Minibinder mutations against bacterial ribosomal RNA small subunit methyltransferase D

The target is bacterial ribosomal RNA small subunit methyltransferase D, taken as this sequence: MKQVIRIIGGLYRGKKIHFPDVDGLRPTPDRVRETLFNWLMNDIRNARCLDAFAGSGALGFEAYSRGASHVVFIEQSPKAHTSLQNTIRQFDTPNLHLIKTDTLNYLKQSTEQFDLIFLDPPYALNYVPQCLDHIITNHLLVKGGLVYIESSSPIEVKTELWKQLKLKQAGQVIYGLFEKL

The starting minibinder is: SIEGLDPEQQAALVDRLADQVFDGGFSPATERALARLIYRLHQAHGRQLPPREFRRAARELERAIERARQ

This is the structural model for those sequences.
Amino acid sequence: MKQVIRIIGGLYRGKKIHFPDVDGLRPTPDRVRETLFNWLMNDIRNARCLDAFAGSGALGFEAYSRGASHVVFIEQSPKAHTSLQNTIRQFDTPNLHLIKTDTLNYLKQSTEQFDLIFLDPPYALNYVPQCLDHIITNHLLVKGGLVYIESSSPIEVKTELWKQLKLKQAGQVIYGLFEKL
Amino acid sequence: SIEGLDPEQQAALVDRLADQVFDGGFSPATERALARLIYRLHQAHGRQLPPREFRRAARELERAIERARQ
């Protein structure tokens, strides 16, 4: 079974992104993506973005279409990684980067700095607190930079480190936008 | 026919032309060039520019798609 998402806005509005039917691979719903990028309207242009649990690449490709300067995709699954690679080639740009690795290992070792980070980990693994700790410890997000978090359970952040900007629920998905203080 | 389209018909035309571009099997460079024309057409519609400007943008895009298919 072949899965398809459509870019909602920006230069590539209407372009289809195909991705494999892989266990646990489910792209962020269109309505959630539309809401997220409405929230990011004043922050996305020229942003350096990390799609930390890329999957289909739905968030990273949307960010690029809307004017992000660079997007790094992290994906460990061989099938999802191959699909992302093929999709990235369709854009033929040096500004989309794909890394085949475990996200926690990437966050521990990276020295790259971002303006915007998307955290959409598998819900069953409770990765969000660990990711946030590495992002802070390794200075991966600029002061005032934004992290998007998607979760099936309440999202709790250390309020001395993070300012909640948005929080919403759509069905069983809780999603929010937080600013690094 | 491009002449006489109301705003809803304009929106539908923009979407149909976008499908032709992105489903057209074009090289990445060609697709990006056509995508820029779609973006201009979409902006002309969204800004409610005079019908003449929308028609001009739509004709430019249609000609560009036809040339790219050759």

None of these binders has been made or assayed, so every structure and binding effect here is a prediction.

The first design puts Asp23Gln into the starting binder, our initial reference. Asp23 sits on helix 1 and forms a salt bridge with target Lys16. The mutation is predicted to destabilize the complex severely. Gln23 only grazes Lys16, which suggests that a neutral amide is a poor substitute for a carboxylate opposite this lysine, even though it can still form hydrogen bonds.

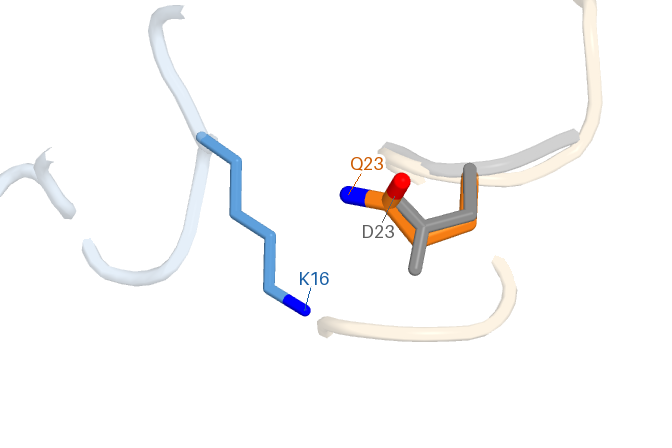
Asp23Gln beside target Lys16, with the old side chain in gray, the new one in orange and the target in blue. In every panel, a dashed line is a polar contact in that particular model; the text counts only contacts that most of the models share.

Next is Ala35Trp, on helix 2, where the alanine rests against target Leu11. Following this mutation, the binder is expected to bind far less tightly than the reference. No reliable bound arrangement emerges, so there are no new contacts to inspect. Probably a space that suits a methyl group cannot take an indole without pushing the helix away.

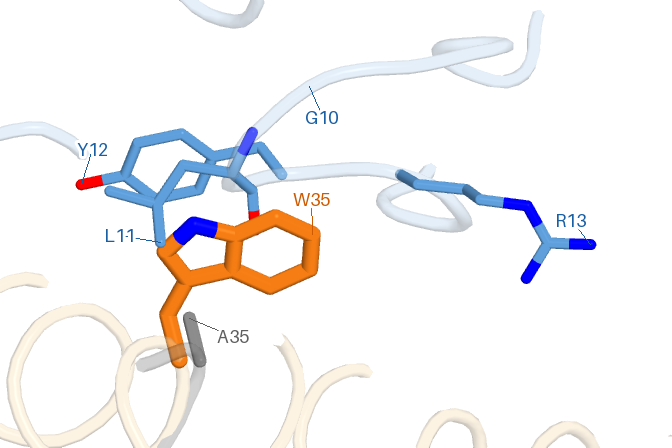
Ala35Trp laid onto the reference pose, with target Gly10, Leu11, Tyr12 and Arg13.

Asp23Trp returns to the aspartate that pairs with target Lys16. In this variant, predicted recognition of the target is much poorer than in the reference, and the binder's placement becomes uncertain. Glutamine and tryptophan differ greatly in size and polarity, so the lost negative charge is the simplest explanation for both results.

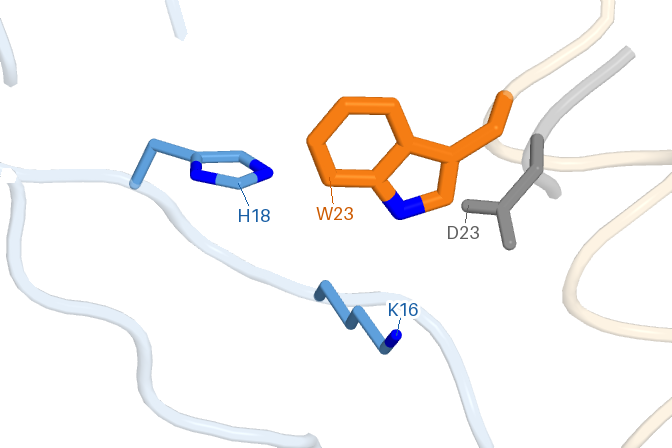
Asp23Trp with target Lys16 and His18.

Phe22Trp enlarges a helix 1 ring that lies against target Tyr12, Gly14 and Lys15. Judged against the reference, this variant's modelled hold on the target is looser. Trp22 keeps those neighbors and even adds a hydrogen bond to the backbone of target Arg13, so the contacts alone don't explain the loss. The larger ring may fit the surface less comfortably.

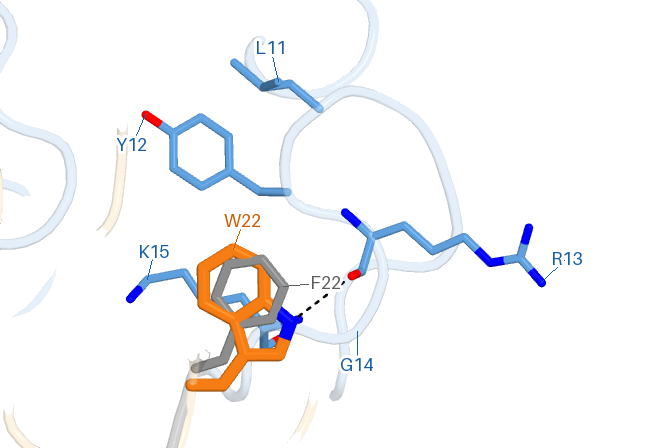
Phe22Trp with the target stretch from Leu11 to Lys15.

The binder is next changed by Asp15Glu, lengthening a helix 1 side chain that forms a salt bridge with target Arg13. What follows is a large predicted impairment of binding, with no dependable docked structure. Since the charge is preserved, the likely trouble is geometry: the extra methylene shifts the carboxylate and makes it more mobile.

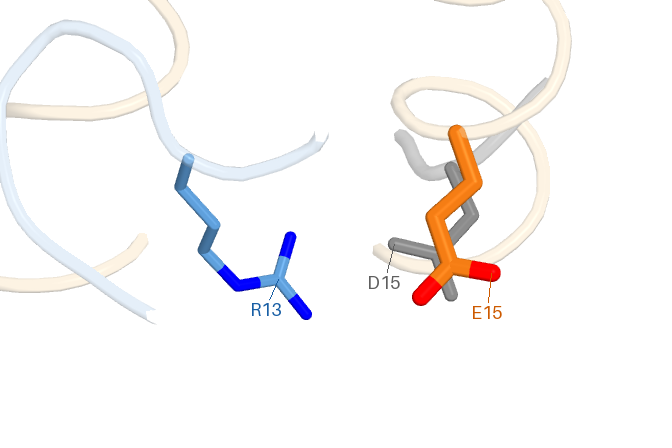
Asp15Glu superimposed on the reference pose, with target Arg13.

His42Tyr replaces a helix 2 histidine that leans on target Arg13. The prediction flags this design as probably much looser than the reference. Tyr42 still lies against the arginine, so no lost contact accounts for the drop. Histidine's smaller ring, or its pattern of polar atoms, may suit the spot better.

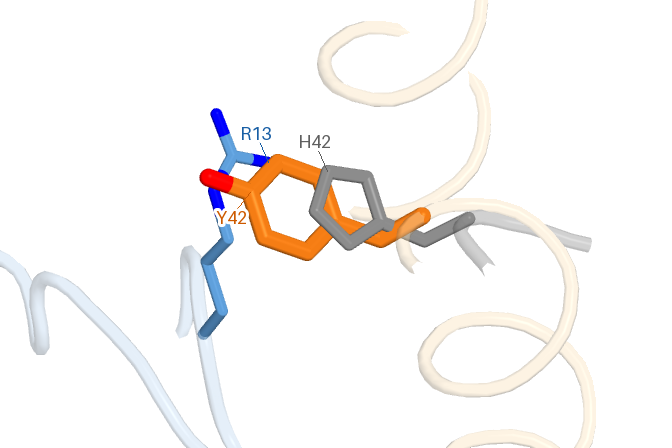
His42Tyr beside target Arg13.

Phe22Leu puts a branched aliphatic side chain in place of the ring that covers target Tyr12, Gly14 and Lys15. The computed outcome is a strongly destabilized complex, and the binder cannot be placed with confidence. Glycine leaves the target backbone exposed, and a flat ring plausibly covers it better than leucine can. With tryptophan also falling short, both shape and size seem to matter.

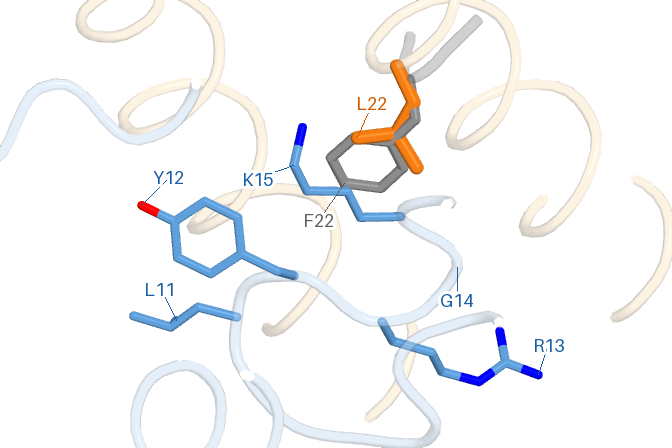
Phe22Leu with target Leu11, Tyr12, Arg13, Gly14 and Lys15.

Arg32Leu removes a helix 2 arginine that donates a hydrogen bond to the backbone of target Phe91. After this mutation, the binder is expected to bind about as tightly as the reference, which keeps its arginine. Leu32 only brushes target Leu11 and Tyr12, and binder Ala35 loses its contact with Leu11. The hydrogen bond apparently adds little overall, perhaps because water can satisfy the same groups.

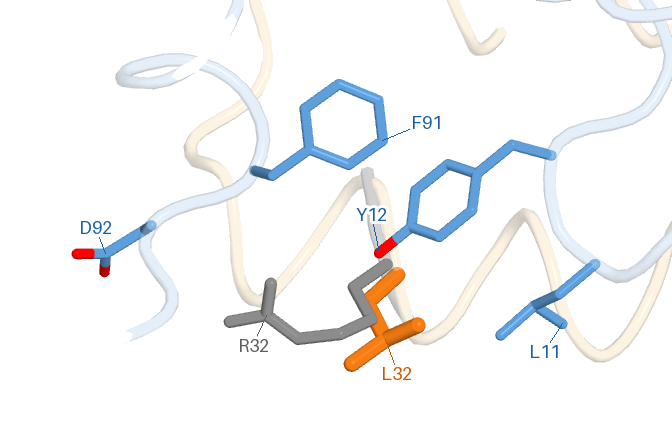
Arg32Leu with target Leu11, Tyr12, Phe91 and Asp92.

Ile38Leu alters a helix 2 residue that has no persistent contact with the target. In this variant, predicted recognition is improved over the reference. Leu38 makes only a glancing contact with target Arg13, hardly enough to explain the gain. Leucine generally favors helices more than the beta-branched isoleucine does, so it may steady the helix or settle its neighbors. The Ile38Leu design becomes the reference.

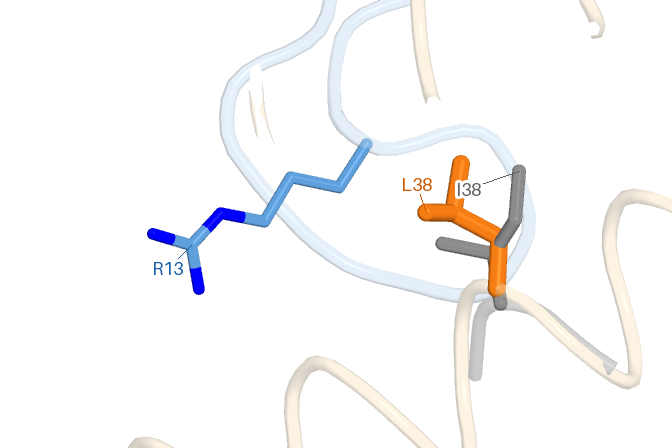
Ile38Leu near target Arg13.

Leu38Phe then swaps that leucine, at the fringe of target Arg13, for an aromatic residue. Compared with the new reference, its computed grip is far looser, and no trustworthy binding mode is found. Isoleucine, leucine and phenylalanine are all hydrophobic, so the position seems to select for shape, with the rigid ring perhaps crowding its surroundings. Leu38 stays.

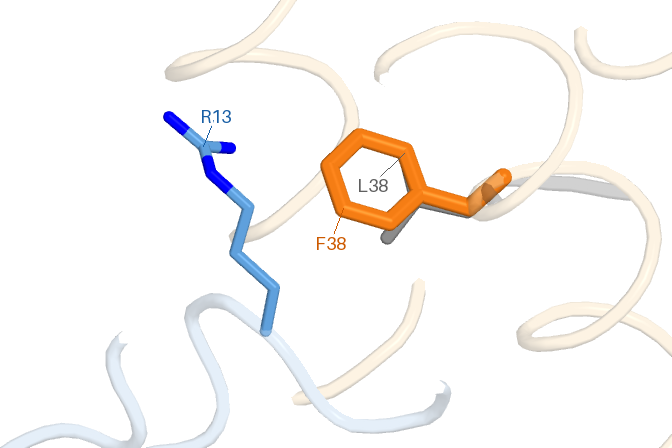
Leu38Phe near target Arg13.

Arg36Ile changes a helix 2 residue that sits against target Leu11. The predicted consequence is a major impairment of binding. The bound structure is too uncertain to read contacts from. Arginine's long, flexible stem can serve as a hydrophobic surface, and the shorter, branched isoleucine may fail to reach Leu11 in the same way while also suiting the helix less well.

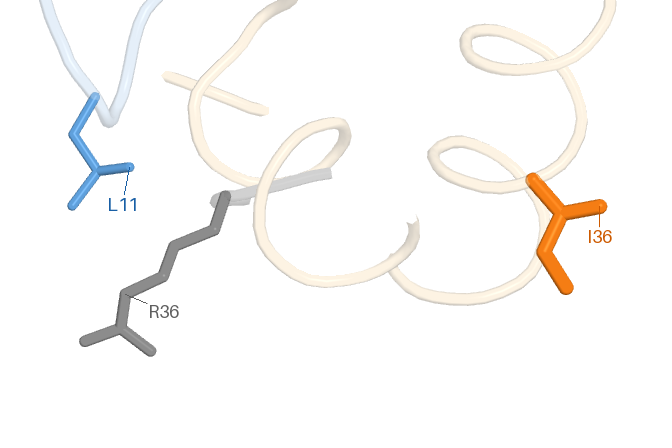
Arg36Ile overlaid on the reference pose, with target Leu11.

Asp19Thr is on helix 1. Asp19 forms a salt bridge with target Arg6 in the starting design, although in the current reference it merely skims target Lys16. The variant is flagged as probably binding far more weakly in the model, and it has no well-defined position on the target. The acid may help near these basic residues even without a steady salt bridge, though threonine's branching could also be a cost.

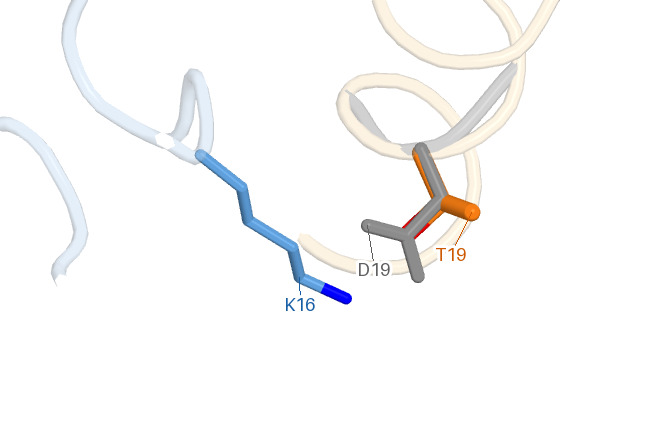
Asp19Thr laid onto the reference pose, with target Lys16.

His42Phe puts a different ring in place of the histidine resting on target Arg13. It is predicted to destabilize the complex greatly. Phe42 keeps the contact with Arg13. Elsewhere, binder Asp15 regains a salt bridge to that arginine which the reference lacks, while binder Arg32 loses a hydrogen bond that it makes to target Tyr12 in the reference. This trade doesn't clearly explain the result, but together with His42Tyr, the outcome suggests that a six-membered ring cannot stand in for the compact, polar imidazole.

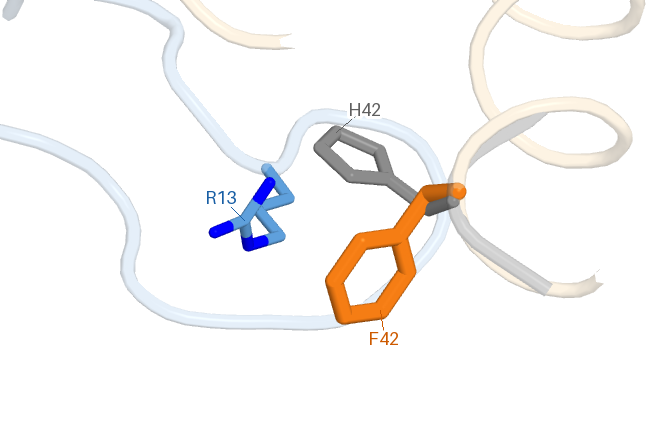
His42Phe beside target Arg13.

Glu31Trp replaces the helix 2 glutamate that forms a salt bridge with target Lys15. With this mutation, the binder is expected to bind much less tightly than the reference. No convincing complex is obtained. Losing the charge pair is a likely cause, though this one substitution cannot separate that from the added bulk.

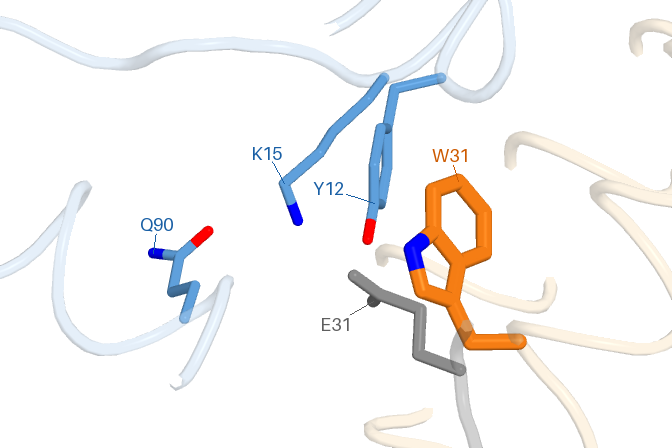
Glu31Trp superimposed on the reference pose, with target Tyr12, Lys15 and Gln90.

Gly46Asp adds a side chain further along helix 2, where the glycine makes no lasting contact with the target. Predicted recognition in this variant is better than in the reference. Asp46 forms a salt bridge with target Arg13, and the gain probably comes from giving that arginine a charged partner while binder His42 still lies against it. The mutation is kept.

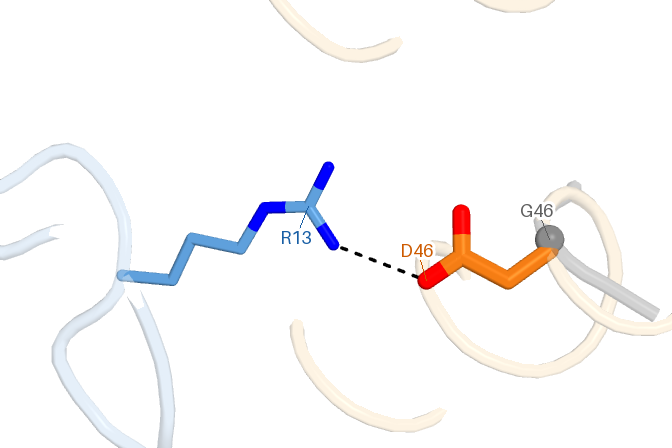
Gly46Asp with target Arg13.

The best design overall combines Ile38Leu and Gly46Asp. It is predicted to bind far better than the starting binder, and its interface is modelled with confidence. Its sequence is: SIEGLDPEQQAALVDRLADQVFDGGFSPATERALARLLYRLHQAHDRQLPPREFRRAARELERAIERARQ

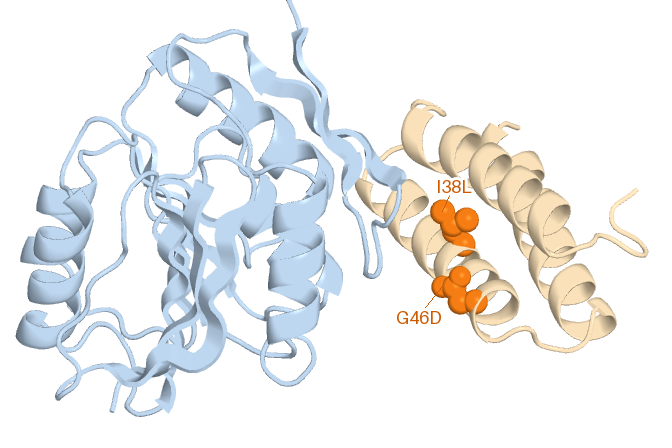
The whole final complex, with the target in pale blue, the binder in pale orange and the Leu38 and Asp46 side chains as orange spheres.

For this target, the predictions favor acidic side chains facing its basic residues: binder Asp19 with target Arg6, Asp23 with target Lys16, Glu31 with target Lys15, and Asp46 with target Arg13. They also prefer aspartate to glutamate at binder position 15, although its salt bridge is absent from the final model.

Alongside those charges, they favor closely fitted packing. Binder Phe22 covers target Tyr12, Gly14 and Lys15, while the binder's small Ala35 and long Arg36 meet target Leu11. Near target Arg13, the binder does best with histidine at 42 and leucine at 38. Binder Tyr39 rests on target Gly10 and Leu11, and binder Pro28 on target Gln90 and Asp92, but neither is varied here. Binder Arg32 hydrogen-bonds to target Tyr12 and the backbone of Phe91 and Asp92 in the final model, yet leucine does about as well there in the starting design.

The predictions argue against neutralizing the binder's acids at 19, 23 and 31, putting bulky aromatics at 35 or 38, and replacing Arg36 with isoleucine. They also warn against treating similar residues as interchangeable at 15, 22 and 42, where even swaps that keep the charge or the aromatic character are expected to weaken binding.